An antibody that binds this bacterial antibiotic biosynthesis monooxygenase faces a mixed surface: hydrophobic side chains on helices and strands lie close to acidic, basic and polar groups. Covering the former can be favorable, but burying the latter costs hydration unless they find partners.

Target sequence: MVTIGMNYHVLEGKEDAFEGACKKVLEVMGGADGHDDSQIFRRIDGGEGAQYLIVSRWNDEGAFDEFVASDTFRKVTNWGSENILAGRPQHTTYHTQ

Starting antibody Fv: VH: QVQLVESGGGLVKPGGSLRLSCAASGFTFSNSWTSWVRQAPGKGLEWVGRIIIVPSSYTTDYAAPVKGRFTFSRDDSKNTLYLQMSSLKTEDTALYYCTTEEIRFFDFSPPEEYWGQGTLVTVSS VL: DIQMTQSPSSLSASVGDRVTITCRASQSIDDDLNWYQQKPGKAPKFLIYAASNLAGGVPSRFRGSGSGTDFTLTISSLQPEDFATYYCQQYDDAPWTFGQGTKVEIK

Structure prediction before any mutation:
């Protein structure tokens, strides 16, 4: 079991676009082999723009990598038409202790 | 700025072998989709195959005319991808391009696709 | 394999003309379609993705439309630098097949 954690800084006024795009990706991930569970969280305390955390759980790193390398995933991400993020997201992989 | 440079093309007899290179600068092939596309003289574009690289592995797909004869490989120390060509036929004569795109995960920015200038392979007796 | 058929194979036009090129897929590819522009002696240039989205740096006179099996590339006011060959490519399923190309020539 591996957990992928990702932090996002969304540009002001782009929150609905980000949440809509994430919903589509989460729906596709829900059908992927080896996917366990994924959740999106919005940060409570204020600041410029909105901050989100995505937590994604997979049976192992291989299952996650296979999904990321899939045509299905590429198609879902390939419709981005504008920048909605303040900077590039980064993700971190965790093992359950 | 990203640059892709293909090399290793040349004249080879039918049945021969050749190894093409795609070297990158300003870009690394980790977490990427890379394709080879060929163009016979005076003809259109033809997809040859792809290599998809992720941290734990890579996968390859080949077009039917080249499957079993062409093989991708990589050298991370030189930031270079290879196309090993064997059992070459006259119909493999073409300008060979590599083209690459970074894998984006929850990065909803517009995609960027990079192309090299191609390397010419001539298969002639 | 998904076959891509472009029409016309060539056309002649003047600067300022509106140009339309079509691409038809042998089966539904949703919006998984790229357009490329290629000038003689040059590598193809990434023009449009997801049927309708402009790639970075592409002028707004280019427009892509369509979904399913029927797709169109439109140049609203042809410029001297737009005389080139245009290719569609599907990326719904490997092999990622191209159309045969449409050459746009000066009249």
């Amino acid at each position: 079991m591996v957990t992928i954690g990702m932090n996002y800084h969304v540009l002001e006024g782009k929150e609905d676009a980000f949440e809509g795009a994430c919903k589509k990706v989460l729906e596709v991930m829900g059908g992927a082999d080896g996917h366990d569970d994924s959740q999106i969280f919005r940060r409570i305390d204020g600041g410029e723009g909105a901050q989100y955390l995505i937590v994604s759980r997979w049976n192992d790193e291989g299952a996650f990598d296979e999904f990321v390398a899939s045509d299905t995933f590429r198609k879902v991400t390939n419709w981005g038409s504008e920048n909605i993020l303040a900077g590039r997201p980064q993700h971190t992989t965790y093992h359950t202790q | 700025q990203v640059q892709l440079v293909e090399s290793g093309g040349g004249l080879v007899k039918p049945g021969g072998s050749l190894r093409l290179s795609c070297a990158a600068s300003g870009f690394t092939f980790s977490n990427s989709w890379t394709s080879w596309v060929r163009q016979a003289p005076g003809k259109g574009l033809e997809w040859v195959g792809r290599i998809i690289i992720v941290p734990s592995s890579y996968t390859t797909d080949y077009a039917a005319p080249v499957k079993g004869r062409f093989t991708f490989s990589r050298d991370d120390s030189k930031n270079t991808l290879y196309l090993q060509m064997s059992s070459l036929k006259t119909e493999d004569t073409a300008l060979y391009y590599c083209t690459t795109e970074e894998i984006r995960f929850f990065d909803f920015s517009p995609p960027e696709e990079y192309w090299g200038q191609g390397t010419l392979v001539t298969v002639s007796s | 394999d998904i076959q891509m058929t472009q029409s016309p194979s060539s056309l002649s036009a003047s600067v300022g003309d509106r140009v339309t090129i079509t691409c038809r897929a042998s089966q539904s590819i949703d919006d998984d379609l790229n357009w490329y522009q290629q000038k003689p002696g040059k590598a193809p240039k990434f023009l449009i993705y997801a049927a309708s989205n402009l790639a970075g740096g592409v002028p707004s006179r280019f427009r892509g439309s369509g979904s399913g099996t029927d797709f169109t590339l439109t140049i609203s006011s042809l410029q001297p630098e737009d005389f080139a060959t245009y290719y569609c490519q599907q990326y719904d399923d490997a092999p990622w097949t191209f159309g045969q190309g449409t050459k746009v020539e000066i009249k």

Every structure and every effect described here comes from computer prediction, not measurement. Numbering is sequential along each chain. Antibody residues carry VH or VL, and residues without a prefix belong to the target. Each variant is compared with the parent, the best design so far.

The first variant combines VH F106→E and VH F108→Y in CDR-H3. VH F106 lies against M6, Y8, V25 and M29, and VH F108 against F18, A21, C22, V25 and I84. Predicted affinity falls sharply. The glutamate only grazes the target, while the tyrosine rests on L85. A charge is probably ill suited to this hydrophobic patch, though the added hydroxyl may also contribute.

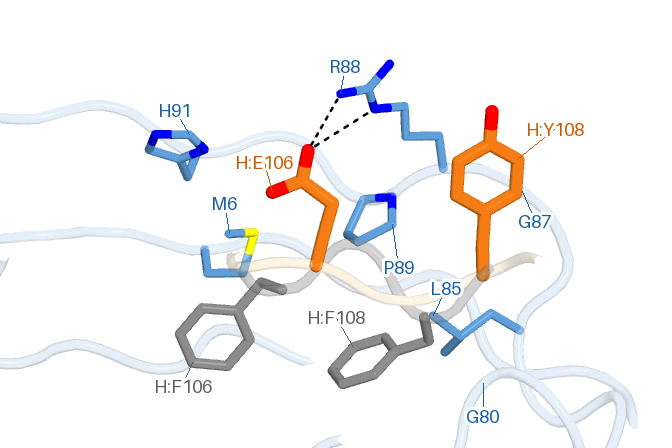
VH F106→E and VH F108→Y near M6, L85 and P89, with the old binder overlaid on the new pose, old side chains gray, new ones orange and target residues blue. Here and below, any dashes link polar atoms that lie close in one sampled model; the description keeps to bonds found in a majority of the models.

VH R104→G comes with VL A94→G. The arginine hydrogen-bonds to N78 and the T77 backbone, whereas the alanine has no stable contact. The pair is expected to reduce affinity. Both glycines make only marginal contact, and a new salt bridge from VH D107 to R88 apparently cannot make up for the lost hydrogen bonds or added flexibility.

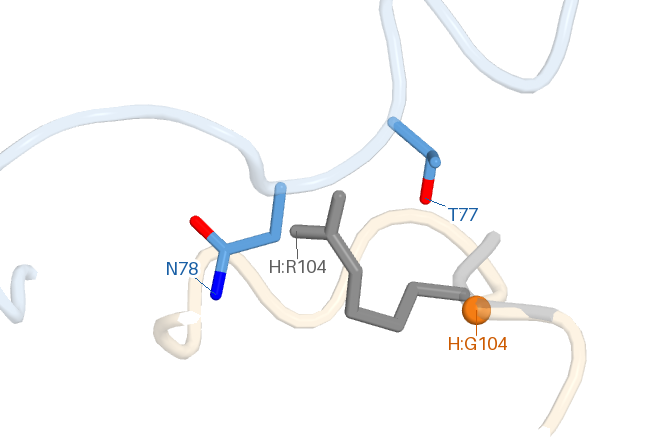
VH R104→G beside T77 and N78.

VH P110→H and VH P111→L replace a proline resting on E82 and another skimming N78 and G80. Affinity is expected to drop. The leucine reaches N78, but the histidine gives up E82, and VL Y49 no longer lies on G80. The rigid prolines may help shape the loop.

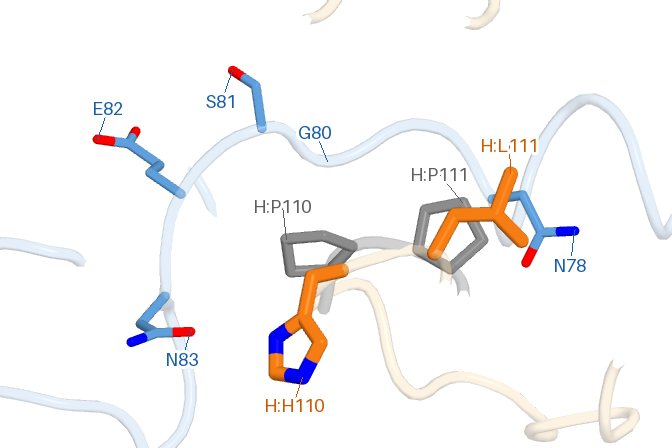
VH P110→H and VH P111→L near N78, G80 and E82.

Next, VH R104→G removes the side chain bonded to T77 and N78, while VL W96→S removes a ring lying against R74. This variant is also expected to reduce affinity. The glycine hardly reaches the target and the serine has no stable contact, so lost hydrogen bonds and lost packing are both plausible causes.

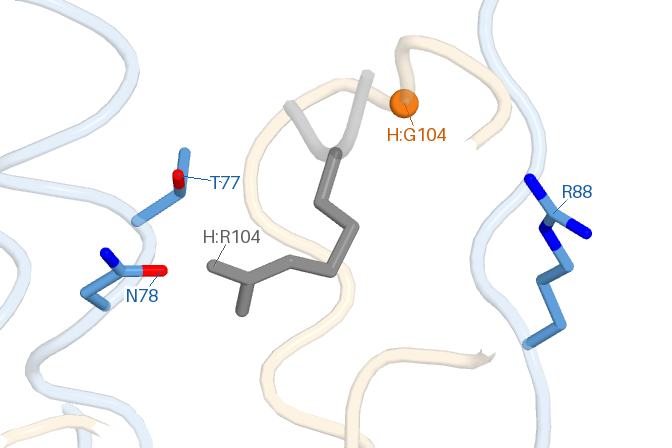
VH R104→G with T77, N78 and R88.

VH I52→F enlarges a residue touching A69, and VH R104→K changes the partner of T77 and N78 while keeping its charge. A large loss of affinity is predicted. The phenylalanine still meets A69, but the lysine forms neither hydrogen bond. Arginine's branched set of donors may matter more than charge alone, although the bulkier phenylalanine could share the blame.

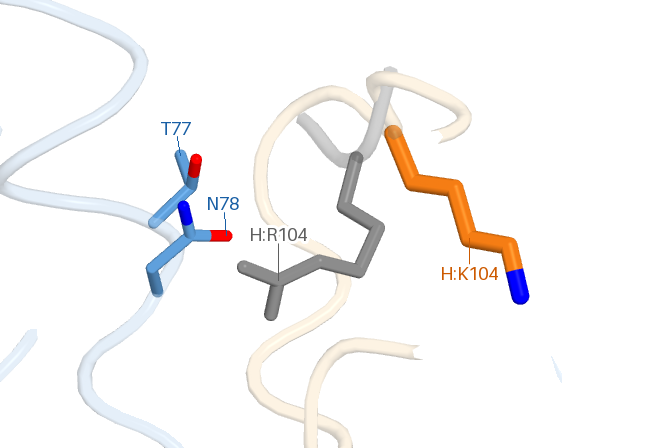
VH R104→K beside T77 and N78.

VH I52→Q alters the same A69 contact, alongside VL Y91→P, which replaces a tyrosine hydrogen-bonded to N78. Together they are expected to reduce affinity. The glutamine only brushes A69, and the proline bonds through its backbone to R74 instead. VH V54 and VH S56 also lose contacts with D65, suggesting that the disturbance spreads through CDR-H2.

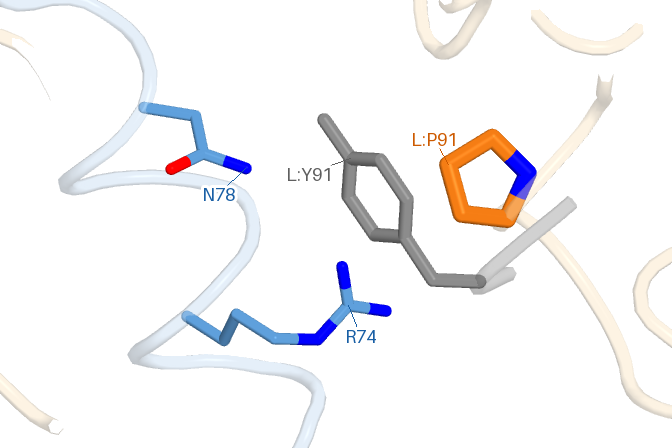
VL Y91→P near R74 and N78.

In CDR-L3, VL D92→Y is paired with VL P95→I. The aspartate holds K75 by a salt bridge and a backbone hydrogen bond, while the proline has no stable contact. The edits are expected to enhance affinity, and this variant becomes the parent. The tyrosine keeps the backbone bond, and the isoleucine stays off the target. Elsewhere, VL D93 no longer sits close to the like-charged D71, and VH R104 gains contacts with T77. Less repulsion and better seating may outweigh the lost salt bridge.

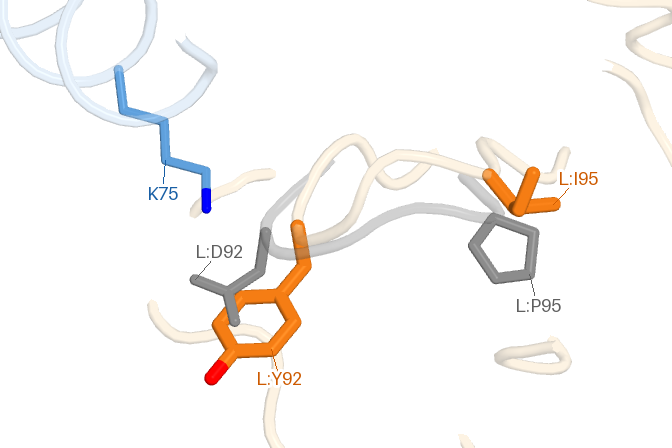
VL D92→Y and VL P95→I, with K75.

VH W33→M and VH F105→S each remove an aromatic ring. The tryptophan spans A69, S70, D71 and R74; the phenylalanine contacts F64, V68 and H91 and bonds to Y8 through its backbone. Expected affinity falls steeply. The methionine keeps only R74, the serine makes glancing contacts, and VH R104 loses its bonds to T77. Shrinking both side chains may leave too little support.

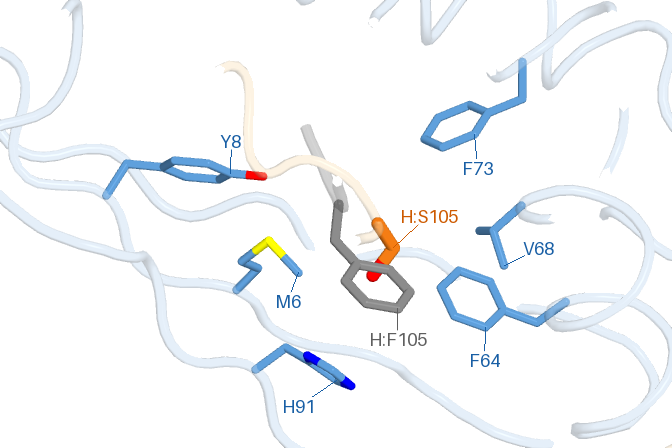
VH F105→S near Y8, F64, V68 and H91.

VH W33→M, at that same broad contact, is now combined with VH F106→L, where the ring meets M6, Y8, V25, M29 and I54. The combination is expected to reduce affinity. The leucine retains M6, V25 and I54 and forms a backbone bond to Y8, but the methionine again covers only R74, and the salt bridge from VH E101 to R74 disappears. Suspicion falls on the tryptophan's removal, though no variant isolates it.

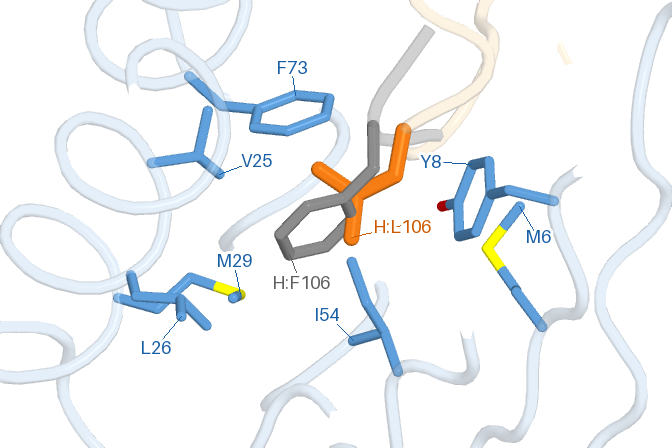
VH F106→L among M6, Y8, V25, M29 and I54.

VH R50→A and VH E101→Q neutralize the residues that form salt bridges with D71 and R74, respectively. Affinity is expected to suffer greatly. Both bridges vanish, the glutamine only grazes N78, and VH W33 loses S70 and D71. These charge pairs probably help position the antibody on this helix.

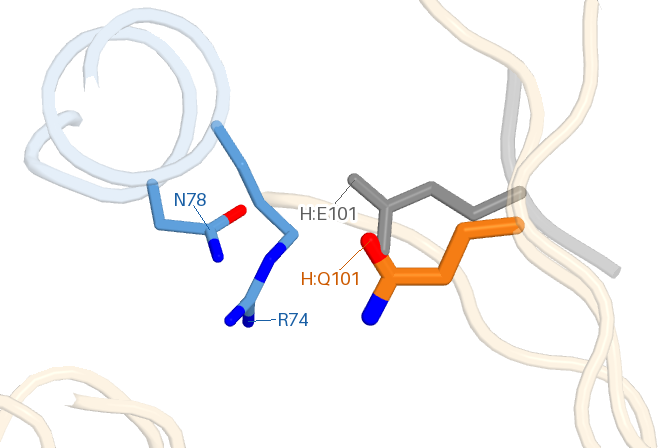
VH E101→Q near R74 and N78.

VH W33→Y changes the ring covering A69, S70, D71 and R74, while VH V54→G removes a side chain touching D65 and A69. The prediction is reduced affinity. The tyrosine keeps R74 and hydrogen-bonds to the V68 backbone, but the glycine scarcely meets A69. One new bond seems a poor exchange for the lost coverage.

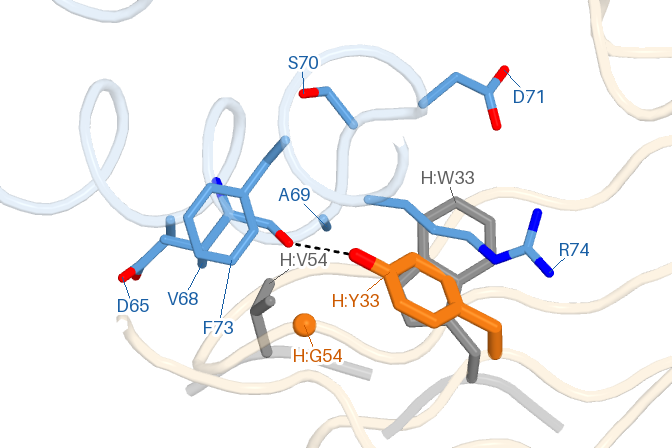
VH W33→Y and VH V54→G near D65, V68, A69 and R74.

VL Y49→Q and VL Y91→L replace tyrosines on either side of the contact with N78. The framework residue VL Y49 rests on N78 and bonds to the G80 backbone; VL Y91 rests on K75 and bonds to N78. The variant is expected to reduce affinity severely. Its placement on the target is too uncertain for new contacts to explain the result.

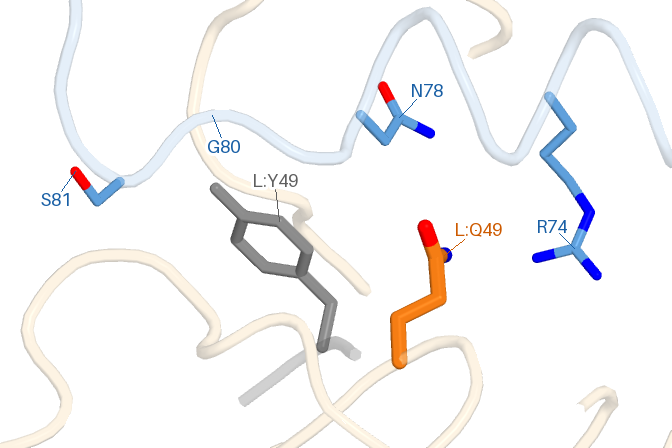
VL Y49→Q, with R74, N78, G80 and S81.

VH F105→S and VH F106→L now appear together. In the parent, VH F105 contacts Y8, F64, V68 and H91, and VH F106 contacts M6, Y8, V25, M29 and I54. The pair is expected to enhance affinity and is carried forward. The serine makes little contact, but the leucine bonds to Y8 through its backbone and settles against M29, F64 and F73, while VH F108 gains Y8 and T77. Smaller side chains may let the loop repack. Each edit fared poorly alongside VH W33→M, so either that partner was costly or these edits need each other.

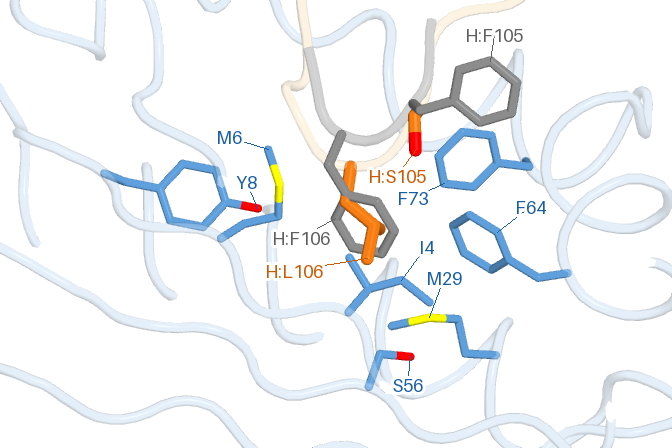
VH F105→S and VH F106→L near Y8, M29, F64 and F73, with the old binder overlaid on the new pose.

VH E102→K reverses a charge with no stable target contact, and VH S109→M lengthens a residue that just brushes S81. Predicted affinity rises, making this the new parent. The methionine lies against R88, plausibly along its hydrocarbon portion, and VH R104 gains contacts with F73 and R74. The lysine remains off the target, so any contribution from it is presumably indirect.

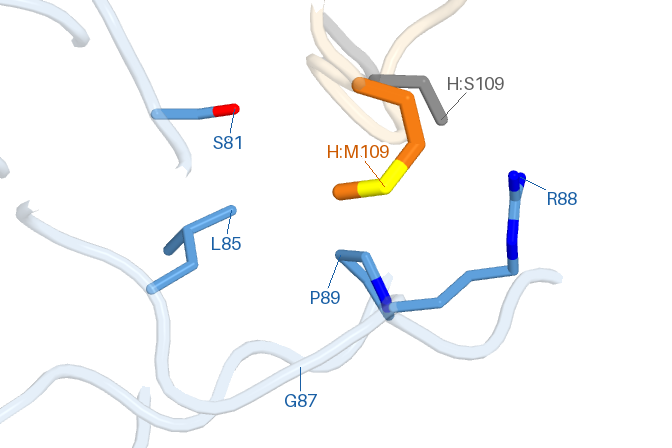
VH S109→M near S81, L85 and R88.

VH I103→L reshapes a side chain touching V68 and A69. With it, VH F108→W enlarges a ring that contacts Y8, V25, I54, T77 and W79 and bonds to S81 through its backbone. A large reduction in affinity is expected, so the parent stays. The leucine loses V68, and the tryptophan trades I54 for C22. These modest changes hardly explain so large an effect, though a tight steric fit is possible.

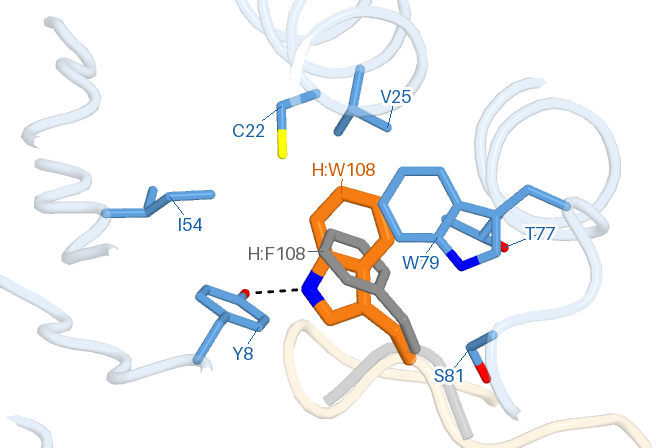
VH F108→W among Y8, C22, V25, I54 and W79.

The best design carries VH E102→K, VH F105→S, VH F106→L, VH S109→M, VL D92→Y and VL P95→I. Its modelled interface is confident, and its predicted affinity is far above that of the starting antibody.

Final sequence: VH: QVQLVESGGGLVKPGGSLRLSCAASGFTFSNSWTSWVRQAPGKGLEWVGRIIIVPSSYTTDYAAPVKGRFTFSRDDSKNTLYLQMSSLKTEDTALYYCTTEKIRSLDFMPPEEYWGQGTLVTVSS VL: DIQMTQSPSSLSASVGDRVTITCRASQSIDDDLNWYQQKPGKAPKFLIYAASNLAGGVPSRFRGSGSGTDFTLTISSLQPEDFATYYCQQYYDAIWTFGQGTKVEIK

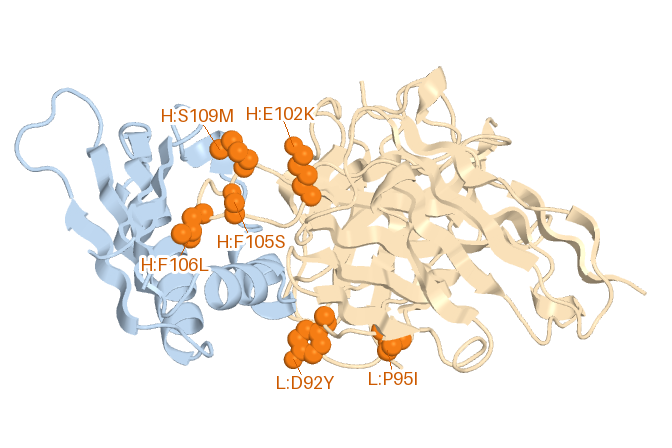
The whole final complex, with the target pale blue, the binder pale orange and side chains that differ from the start as orange spheres.

For this target, the predictions favor a hydrophobic CDR-H3 tip supported by well-matched polar contacts. VH L106 fits against M29, F64 and F73 when accompanied by the small VH S105, and VH F108 fits among Y8, V25, I54 and W79. VH I103 covers V68 and A69, and VH M109 adds packing on R88. Along the neighboring helix, the favored arrangement is the broad ring of VH W33, with VH R50 opposite D71, VH E101 opposite R74, and VH R104 donating hydrogen bonds to T77 and N78. VL Y49, VL Y91 and VL W96 supply aromatic contacts from R74 to G80, while VL Y92 needs no negative charge to hold K75.

Because edits come in pairs, individual assignments remain tentative. The predictions nevertheless argue against an acid at VH 106, a larger ring at VH 108, replacing VH W33 or VH R104, removing the prolines at VH 110 and VH 111, and neutralizing the partners of D71 and R74.